The chemical problem at this site was one of opposite charges lying close together. Much of the surface was acidic, with aspartates and glutamates contributed by strands, helices and loops. Beside them sat a tryptophan, a lysine and a histidine, so a binder had to answer negative charge, positive charge and a broad aromatic face within one footprint. The target was the ferredoxin subunit of a non-heme iron oxygenase from Actinomycetes, possibly one domain of it. Such subunits carry electrons to their partner oxygenase.

Target sequence: MTFQVACHESDVEPADVMQVTLDGVDLAIARDSDGSWHALDDQCTHGNVSLSDGDVEDGGIECWKHGSVFDLETGQPRSLPAVAPVAVYSIKVENGSVWVDIDRPLH

The binder was an antibody Fv, a paired heavy-chain and light-chain variable domain. Residues were numbered sequentially along each chain.

Starting Fv, the first parent: VH: QVQLQQSGDDLVKPGASVKLSCKASGYDFTLYDIDWIKQRPGQGLEWIGRIWPDDGDTYYNEIFKGKATLTVDISSSTAYIQLSSLSSEDSAVYFCARRMEKGGKLAYWGQGTSVTVSS VL: DIQMTQSPASLSASVGETVTITCRTSGDIGHRLAWYQQKQGKSPQLLVYNIYKLADGVPSRFSGSGSVTQYTLKISSLQPEDFGNYYCQHVTVLSSTFGGGTKVEIK

In silico complex, binder last:
Amino acid sequence: MTFQVACHESDVEPADVMQVTLDGVDLAIARDSDGSWHALDDQCTHGNVSLSDGDVEDGGIECWKHGSVFDLETGQPRSLPAVAPVAVYSIKVENGSVWVDIDRPLH
Amino acid sequence: QVQLQQSGDDLVKPGASVKLSCKASGYDFTLYDIDWIKQRPGQGLEWIGRIWPDDGDTYYNEIFKGKATLTVDISSSTAYIQLSSLSSEDSAVYFCARRMEKGGKLAYWGQGTSVTVSS
Amino acid sequence: DIQMTQSPASLSASVGETVTITCRTSGDIGHRLAWYQQKQGKSPQLLVYNIYKLADGVPSRFSGSGSVTQYTLKISSLQPEDFGNYYCQHVTVLSSTFGGGTKVEIK
């Protein structure tokens, strides 16, 4: 179990997302409107598009180019055109820092 | 710096066709789609359609199907709209705009091209 | 197809007043609502996206709000440079719809 600092808690507003790279792995660090934190692979499984450029809404993240929506907790696609899930990683907030474990995908 | 430079204004006759251009610079043209918007004198904005430069896919407002044809030339980073069978109702300013990530917003607009249809 | 009804069609207000412009939709449009300002003879300029997020360089006297089928643009402490036309827009991956516009005139 190898948590690394991904960002500061103030770096992502609710209903927003940013890209963070940890050990060569590009992540979408999303904060839902309820304040919950999620870490996903940044690459949309439908196309070569960054999920961190998308929109966070109602527990999902939407790819801006083709409109696939992925569930933030499970990485499962909620809508076409994507049919394959994205990886989701363990995330926690401690002492104002956001920590991610890229070695242990949840899904 | 992102720029969308549109072709010059046109005066055209009824029944003719016109092809307007929108040249993009300052970014990779294939990464963002282009919307086209019509505005008649003294009137509001009307969405015509959208084109994806990377594969040429198009989406049209139903009322512009058969009127407007959207194309791109990737080698020149230029989007085009062709308007056919022109009538006085086609006299308008035509804008191109780049759709962007985060909300699909239209953050960059061309300056507009005025088309006047007169006998 | 989503219908967008914008009200009022025009309004007059004095410098320093607060005005609101309403956009009503025929169905739930989620978060993909934007507002644009257009000065006479110019291209539209983005003010607000995703209901309430200000575009870069837009003064904080502009604010957006709303949900489901009713959305508002508020201009607090109206300035002389704020007169012009305002449009709401719903945008999806496949389509876009503009409201009919609101003309804001300074008394």
């Amino acid at each position: 179990m190898t948590f690394q600092v991904a960002c500061h808690e103030s770096d992502v507003e609710p209903a927003d997302v940013m890209q963070v790279t940890l050990d060569g792995v590009d992540l979408a660090i999303a904060r839902d409107s309820d304040g919950s934190w999620h870490a996903l692979d940044d690459q949309c499984t439908h196309g070569n598009v960054s999920l961190s450029d998308g929109d966070v809404e109602d527990g999902g993240i939407e790819c801006w180019k083709h409109g696939s929506v992925f569930d933030l907790e499970t990485g499962q696609p909620r809508s076409l055109p994507a049919v394959a899930p994205v990886a989701v990683y363990s995330i926690k907030v401690e002492n104002g820092s956001v920590w991610v474990d890229i070695d242990r995908p949840l899904h | 710096q992102v720029q969308l430079q549109q072709s010059g204004d046109d005066l055209v006759k009824p029944g003719a066709s016109v092809k307007l251009s929108c040249k993009a610079s300052g970014y990779d043209f294939t990464l963002y789609d282009i919307d086209w918007i019509k505005q008649r004198p003294g009137q509001g904005l009307e969405w015509i359609g959208r084109i994806w430069p990377d594969d040429g896919d198009t989406y049209y407002n139903e009322i512009f199907k058969g009127k407007a044809t959207l194309t791109v030339d990737i080698s020149s980073s230029t989007a085009y709209i062709q308007l056919s069978s022109l009538s006085s109702e086609d006299s308008a300013v035509y804008f191109c705009a780049r759709r962007m990530e985060k909300g699909g917003k239209l953050a960059y607009w061309g300056q507009g091209t005025s088309v006047t249809v007169s006998s | 197809d989503i219908q967008m009804t914008q009200s009022p069609a025009s309004l007059s207000a004095s410098v320093g007043e607060t005005v609101t412009i309403t956009c009503r939709t025929s169905g739930d449009i989620g978060h993909r609502l934007a507002w644009y300002q257009q000065k006479q003879g110019k291209s539209p300029q983005l003010l607000v996206y995703n209901i309430y997020k200000l575009a870069d360089g837009v003064p904080s006297r502009f604010s957006g709000s709303g949900s489901v089928t009713q959305y508002t643009l508020k201009i607090s402490s109206l300035q002389p440079e704020d007169f012009g036309n305002y449009y709401c827009q719903h945008v999806t991956v496949l389509s876009s719809t503009f409201g009919g516009g609101t003309k804001v005139e300074i008394k």

The acidic side of the target site included E13, D16, D53, D55 and E62, and the mixed patch was W64, K65 and H66. Each variant was built on the best design so far, called the parent. Structures and binding changes alike were computed by a model that scored predicted interfaces; nothing was measured.

The first variant carried light-chain R32L, in CDR-L1. With R32L, the overall complex was predicted to be more loosely bound, and the parent was kept. In the parent, R32 formed salt bridges with target D55 and E62. The pose of the variant was too uncertain for L32's contacts to be read. The likely reason for the loss is that leucine has no charge to offer two acids.

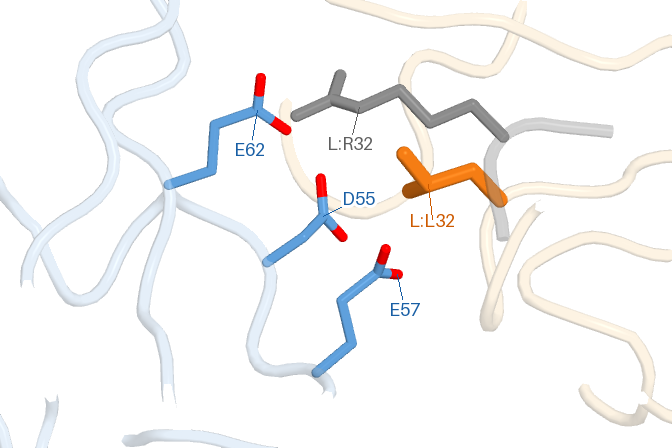
Light-chain R32L near target D55, E57 and E62, with the old side chain in gray, the new one in orange and the target's residues in blue. The close-ups each come from a single predicted structure, whose polar contacts are dashed; a bond that most other predictions lack is treated as absent in the text.

The next variant carried heavy-chain E101I, in CDR-H3. With the parent as the baseline, E101I kept predicted affinity about level, and the parent stayed in place. E101 had rested against target D53 and W64, with its negative charge close to that of D53. I101 kept only a slight contact with D53, while heavy-chain R50 came to lie against W64. Relief from like charge may have offset the lost contact.

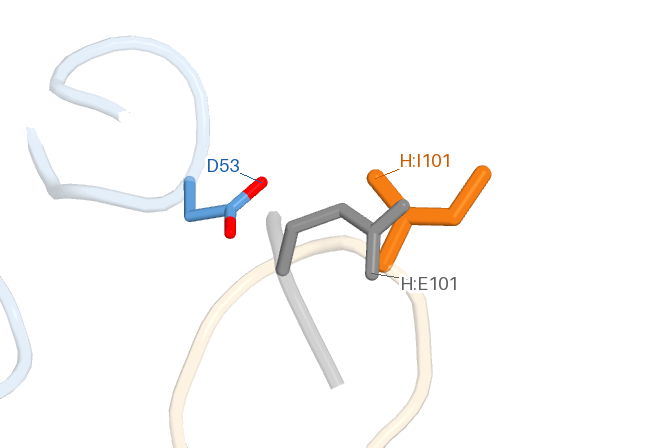
Heavy-chain E101I beside target D53, with the old binder laid onto the new pose.

Three heavy-chain mutations were then combined: T30N + R99F + K102I, the first in CDR-H1 and the others in CDR-H3. The consequence was weakened binding in the model, so the parent did not change. T30 had made only slight contact with target K65. The side chain of R99 had hydrogen-bonded to the backbone of W64 and lain against its ring. K102 had formed a salt bridge with D16, a side-chain hydrogen bond to the backbone of V17 and a backbone pairing with D53. No new contact could be read reliably. Loss of the lysine charge opposite D16 probably contributed, but the three effects cannot be separated.

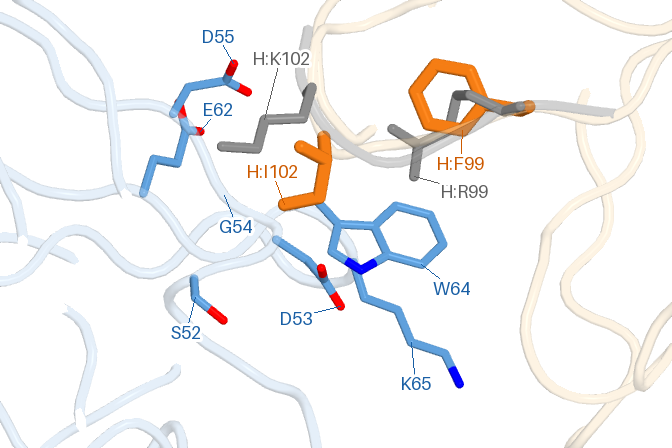
Heavy-chain K102I and R99F near target D53, W64 and neighboring residues, with the variant laid onto the earlier design's pose.

Heavy-chain D54A, in CDR-H2, was tested alone. Once D54A was made, the binder was predicted to grip the target more loosely than the parent did, and the parent was retained. D54 had formed a salt bridge with target K65. The variant's pose was not settled enough to show what A54 did, but alanine cannot pair with a lysine, which probably accounts for the loss.

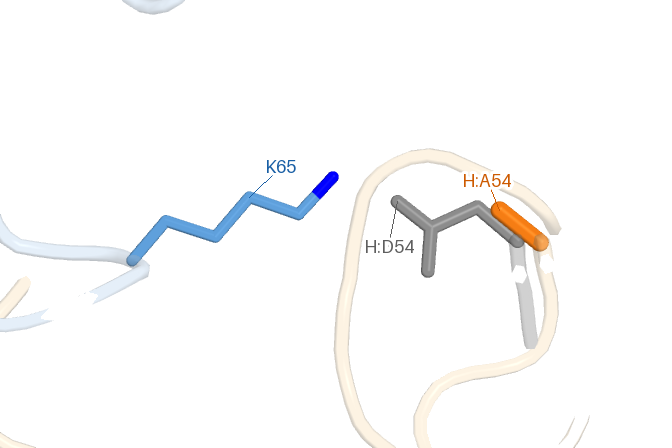
Heavy-chain D54A near target K65, with the variant laid onto the earlier design's pose.

The following variant joined heavy-chain Y32M, in CDR-H1, to light-chain N50K and L94K, in CDR-L2 and CDR-L3. The combination was modelled as an upgrade to binding and became the new parent. Y32 had lain against target W64, whereas M32 held no lasting contact. N50 had hydrogen-bonded to D55; K50 instead formed a salt bridge with D16 and a side-chain hydrogen bond to the backbone of A15. K94 made slight contact with H66, where L94 had no steady partner. Elsewhere, heavy-chain R50 settled against W64 and light-chain H31 lost its contact with E57. The new positive charge opposite D16 is a plausible contributor, though no variant isolated it.

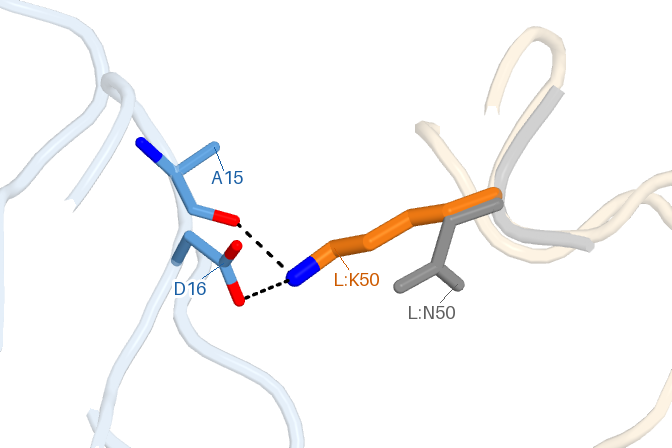
Light-chain N50K near target A15 and D16, with the old binder laid onto the new pose.

Position 101 of the heavy chain was revisited with E101R. The affinity conferred by E101R was predicted to trail that of the parent, which was carried on unchanged. E101 had made only slight contact with target D53. R101 formed a salt bridge with D53 and also lay against W64. Nearby, M32 gained contact with W64, R99 gained a hydrogen bond to its backbone, and D55 gained one to H66. In exchange, D33 lost its hydrogen bond to W64, R50 lost its contact there, and D55 lost its salt bridge with K65. The bulky arginine may have cost more among its neighbors than its own charge pairing returned.

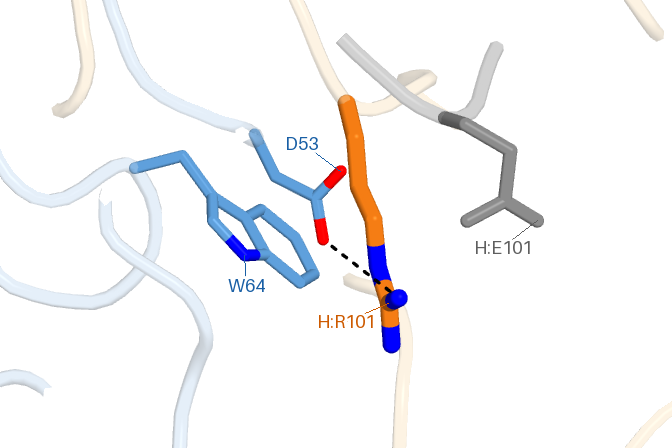
Heavy-chain E101R near target D53 and W64, with the old binder laid onto the new pose.

Heavy-chain D54P + G103N changed CDR-H2 and CDR-H3 together. With this pair, the overall complex was predicted to be much more loosely bound, and the parent was kept. D54 had held its salt bridge with target K65, and G103 had paired backbone to backbone with D53. Neither replacement could be placed with confidence. Proline removed the charge that had faced K65, a likely part of the loss; the share due to G103N is unknown.

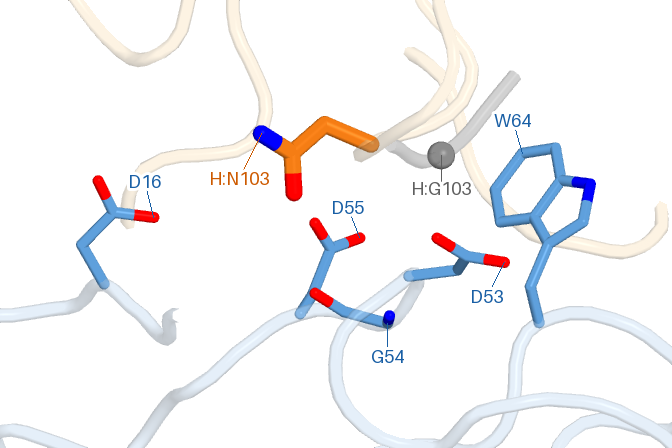
Heavy-chain G103N near target D16, D53, G54, D55 and W64.

Heavy-chain K105Y, in CDR-H3, was a single mutation. With the parent as the baseline, K105Y raised predicted affinity for the target, and the variant became the new parent. K105 had only grazed target D55, and Y105 made no steady contact of its own. The gains lay elsewhere: R99 came to rest on D53, the side chain of K102 hydrogen-bonded to the backbone of S52, and light-chain K53 formed a salt bridge with E13. The contacts at position 105 do not explain the improvement, so any effect of tyrosine was probably indirect.

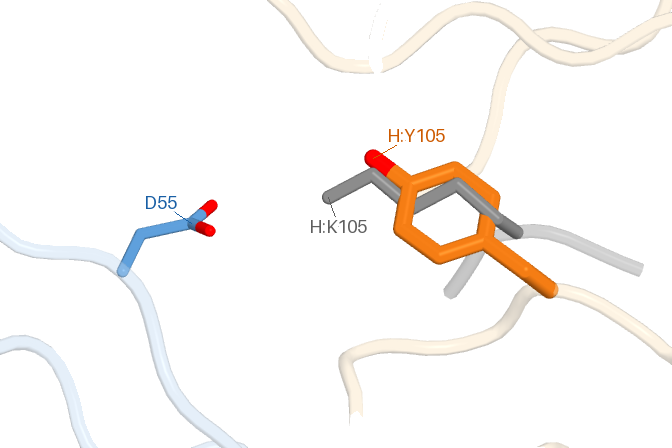
Heavy-chain K105Y near target D55.

Heavy-chain R50N + G104Y altered CDR-H2 and CDR-H3. The consequence was greatly weakened binding in the model, and the parent stayed as it was. R50 had lain against target W64, while N50 found no steady contact. G104 had only touched W64; Y104 lay against both W64 and D55 and hydrogen-bonded to E62. Light-chain V93 also gained contact with K65. Even so, heavy-chain D33 lost its hydrogen bond to W64, W52 its contact with V49, and R99 its contact with D53. The shorter, uncharged asparagine probably could not replace arginine against the tryptophan, but this pair alone could not clear G104Y of blame.

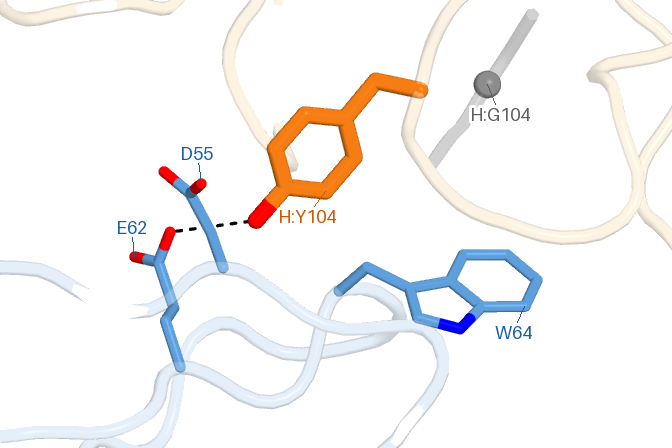
Heavy-chain G104Y near target D55, E62 and W64.

Heavy-chain R50S then changed position 50 by itself. Once R50S was made, the binder was predicted to grip the target far more loosely than the parent did, and the parent was unchanged. S50, like N50, held no steady contact where R50 had covered target W64. The same contacts made by D33, W52 and R99 disappeared. Serine is probably too small to cover the tryptophan as arginine did. This result showed that losing R50 was enough for a large predicted penalty without any change at G104.

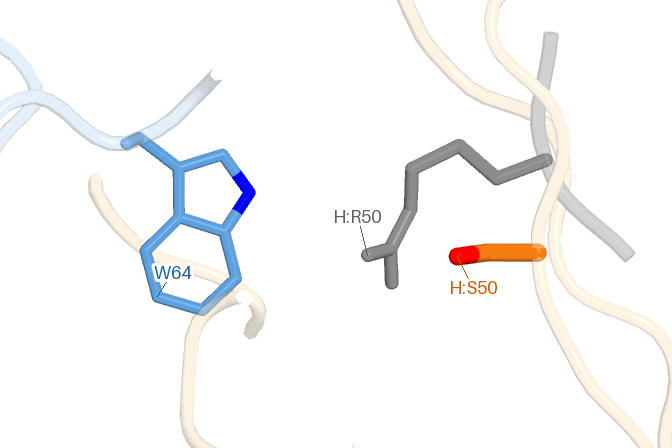
Heavy-chain R50S near target W64.

The next variant combined heavy-chain M32Y + K102S + Y105K, one in CDR-H1 and two in CDR-H3. The set was modelled as a downgrade to binding, and the parent was retained. M32 had made slight contact with target D53; Y32 held none steadily. K102 had formed a salt bridge with D16 and side-chain hydrogen bonds to the backbones of V17 and S52, but S102 only brushed S52 and D53. K105 gained a salt bridge with D55, while light-chain K53 lost its own with E13. The missing charge opposite D16 was a likely cost, although the mutations were not separated.

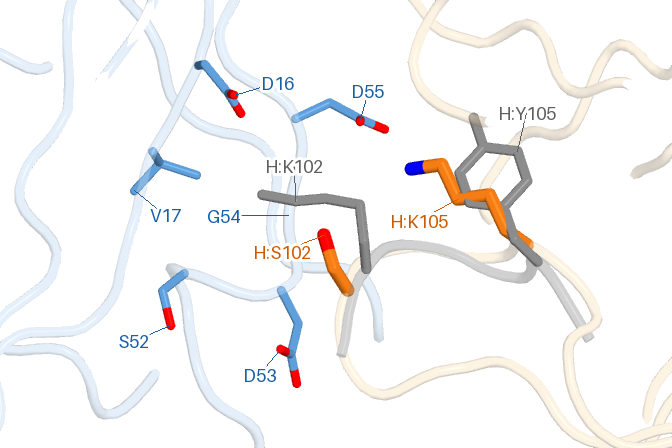
Heavy-chain K102S and Y105K near target D16, V17, D53 and D55.

Heavy-chain E101K, in CDR-H3, was paired with light-chain T92S, in CDR-L3. The affinity conferred by the two was predicted to exceed that of the parent, and the variant became the new parent. E101 had made slight contact with target S52 and D53, whereas K101 formed a salt bridge with D53. S92 kept the same slight contact with W64 that T92 had made, and light-chain V91 lost its contact there. Replacing a like charge with an opposite one beside D53 probably helped, though T92S was not tested apart from it.

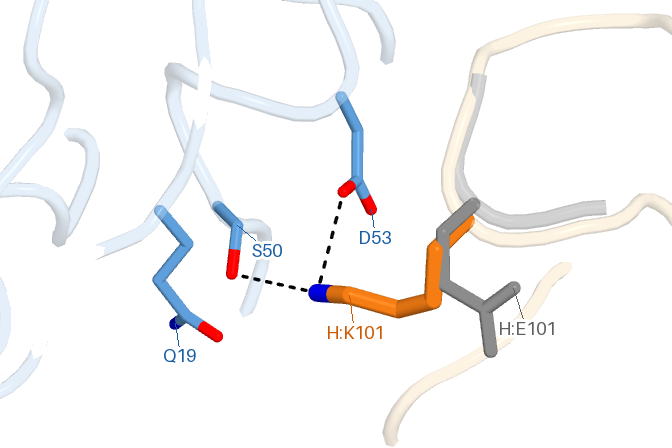
Heavy-chain E101K near target Q19, S50 and D53.

Heavy-chain Y59S + G104F again joined CDR-H2 to CDR-H3. With this pair, the overall complex was predicted to be far more loosely bound, and the parent was kept. The side chain of Y59 had hydrogen-bonded to the backbone of target K65; S59 made no steady contact. F104 lay against W64, which G104 had only touched, and D57 gained contact with H66. D33 and R50 both lost their hold on W64, and R99 lost D53. The large phenylalanine may have disturbed these neighbors, but loss of Y59 is an equally open explanation.

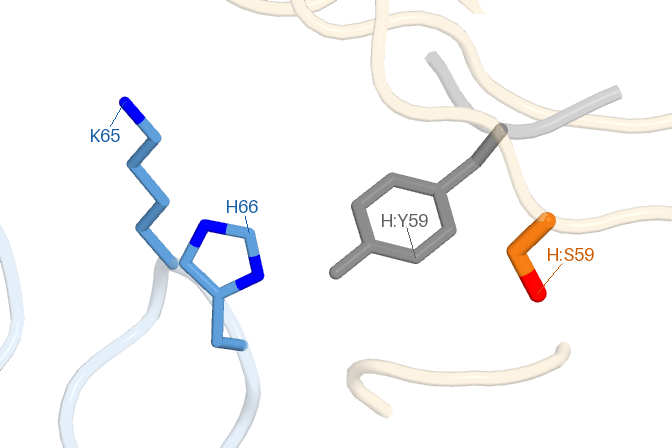
Heavy-chain Y59S near target K65 and H66.

The following variant carried heavy-chain D55Y + G104F and light-chain S92L. With the parent as the baseline, the three mutations greatly lowered predicted affinity, and the parent did not change. D55, in CDR-H2, had formed a salt bridge with target K65, while G104 and S92 had each made slight contact with W64. The new pose was too unsure to assign contacts. Tyrosine lacks the acid's charge for K65, a probable part of the loss, but the other two mutations may have mattered as much.

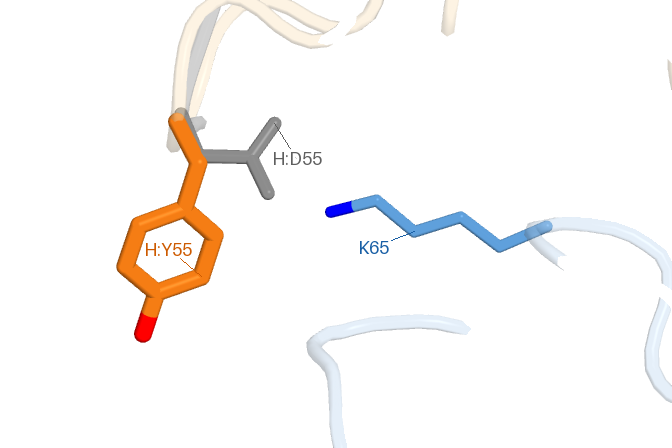
Heavy-chain D55Y near target K65, with the variant laid onto the earlier design's pose.

Heavy-chain K101Y + G103F, in CDR-H3, was combined with light-chain R32K, in CDR-L1. The consequence was weakened binding in the model, so the parent stayed in place. K101 had formed a salt bridge with target D53; Y101 only touched it. F103 kept the backbone pairing with D53 and spread over G54, D55, E62 and W64. K32 kept the salt bridge with E62 but lost the one with D55, which it merely lay against. Heavy-chain D33 and light-chain V91 gained contact with W64. Reduced charge pairing with the acids probably outweighed the added aromatic surface.

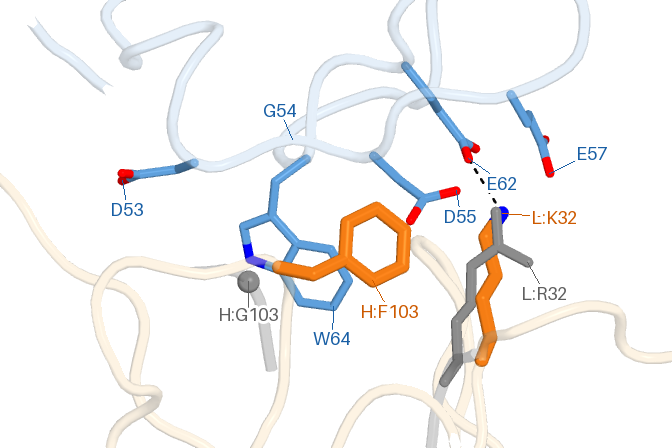
Heavy-chain G103F and light-chain R32K near target D53, D55, E62 and W64.

Heavy-chain D55S + K102S placed serine in both CDR-H2 and CDR-H3. Once both were made, the binder was predicted to grip the target more loosely than the parent did, and the parent was retained. D55 had formed a salt bridge with target K65, and S55 held no steady contact. K102 had paired with D16 and hydrogen-bonded to the backbones of V17 and S52; S102 made only light contacts in that area. Light-chain H31 gained contacts with A15 and E57, but W52 lost V49, D57 lost H66, and light-chain K50 lost the backbone of A15. Two charged partners had been removed, which probably explains the weakening jointly.

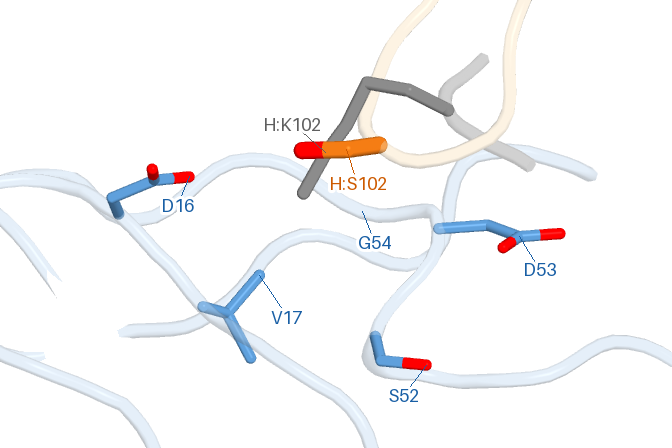
Heavy-chain K102S near target D16, V17, S52, D53 and G54.

Heavy-chain D54Q was next combined with light-chain S92T and K94G. The combination was modelled as a downgrade to binding, and the parent was unchanged. D54 had formed a salt bridge with target K65, whereas Q54 turned to N48, hydrogen-bonding to it and lying against it. T92 made the same slight contact with W64 as S92, and G94 lost the slight contact that K94 had with H66. Glutamine is polar but uncharged, so the lost pairing with K65 is the likeliest cause, with K94G a possible contributor.

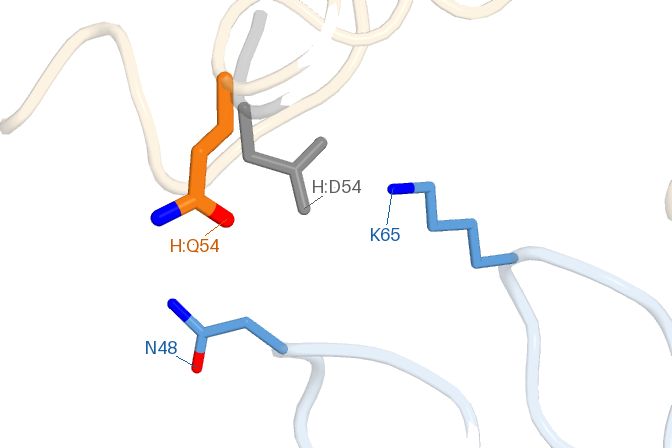
Heavy-chain D54Q near target N48 and K65.

Heavy-chain M100Q was joined to light-chain V91T + S92T. The affinity conferred by the three was predicted to equal that of the parent, roughly, and the parent was not replaced. Neither M100 nor Q100 made steady contact with the target. T91 gained a slight touch on W64, and T92 kept the one S92 had. Heavy-chain K101 came to lie against S52, while K102 exchanged its hydrogen bond to the backbone of V17 for one to that of G54. These positions sat at the margin of the interface, which fits the small net effect.

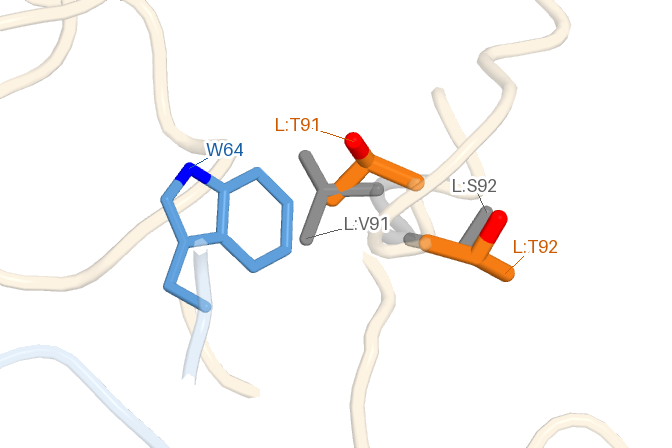
Light-chain S92T and V91T near target W64.

The best design was therefore the variant that introduced E101K + T92S. Relative to the starting Fv, it carried heavy-chain Y32M, E101K and K105Y and light-chain N50K, T92S and L94K, and it was predicted to bind far better.

Best design: VH: QVQLQQSGDDLVKPGASVKLSCKASGYDFTLMDIDWIKQRPGQGLEWIGRIWPDDGDTYYNEIFKGKATLTVDISSSTAYIQLSSLSSEDSAVYFCARRMKKGGYLAYWGQGTSVTVSS VL: DIQMTQSPASLSASVGETVTITCRTSGDIGHRLAWYQQKQGKSPQLLVYKIYKLADGVPSRFSGSGSVTQYTLKISSLQPEDFGNYYCQHVSVKSSTFGGGTKVEIK

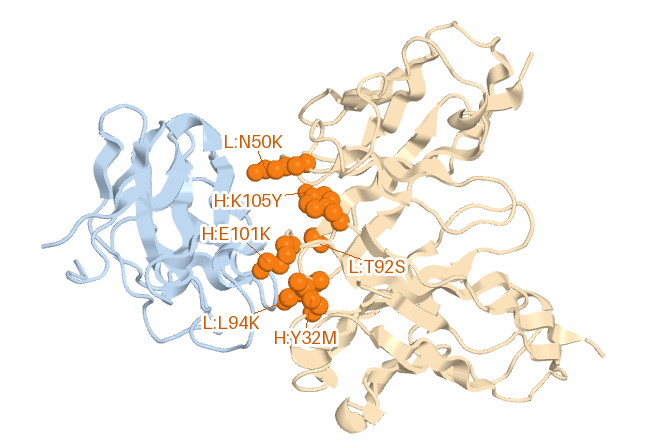
The whole final complex, with the target in pale blue, the binder in pale orange and the side chains that differ from the start as orange spheres.

The predictions favored a binder that matched this target charge for charge. Facing the acids, they favored basic side chains: heavy-chain K102 and light-chain K50 at D16, and light-chain R32 at D55 and E62. R32L was worse alone, and R32K was worse in company. K102 was replaced only within combinations, all of them worse. At heavy-chain 101, lysine opposite D53 looked best, but it arrived with T92S; isoleucine merely matched glutamate, and arginine was worse despite its charge.

Facing K65, the predictions favored acids at heavy-chain D54 and D55. The case for D54 is firmer, because D54A was tested alone, while D55 was changed only alongside other mutations. Heavy-chain R50, lying against W64, had the clearest support of all: serine alone was enough for a large predicted loss. Heavy-chain Y59, bonded to the backbone of K65, is probably worth keeping as well.

The main thing to avoid is trading a charged contact for a neutral side chain, even one that finds new contacts. Bulk at heavy-chain G103 and G104 is best treated with caution, since every variant that added it was worse, though never in isolation. Tyrosine at heavy-chain 105 was favored for reasons the contacts do not show, and light-chain 92 appeared to tolerate either serine or threonine.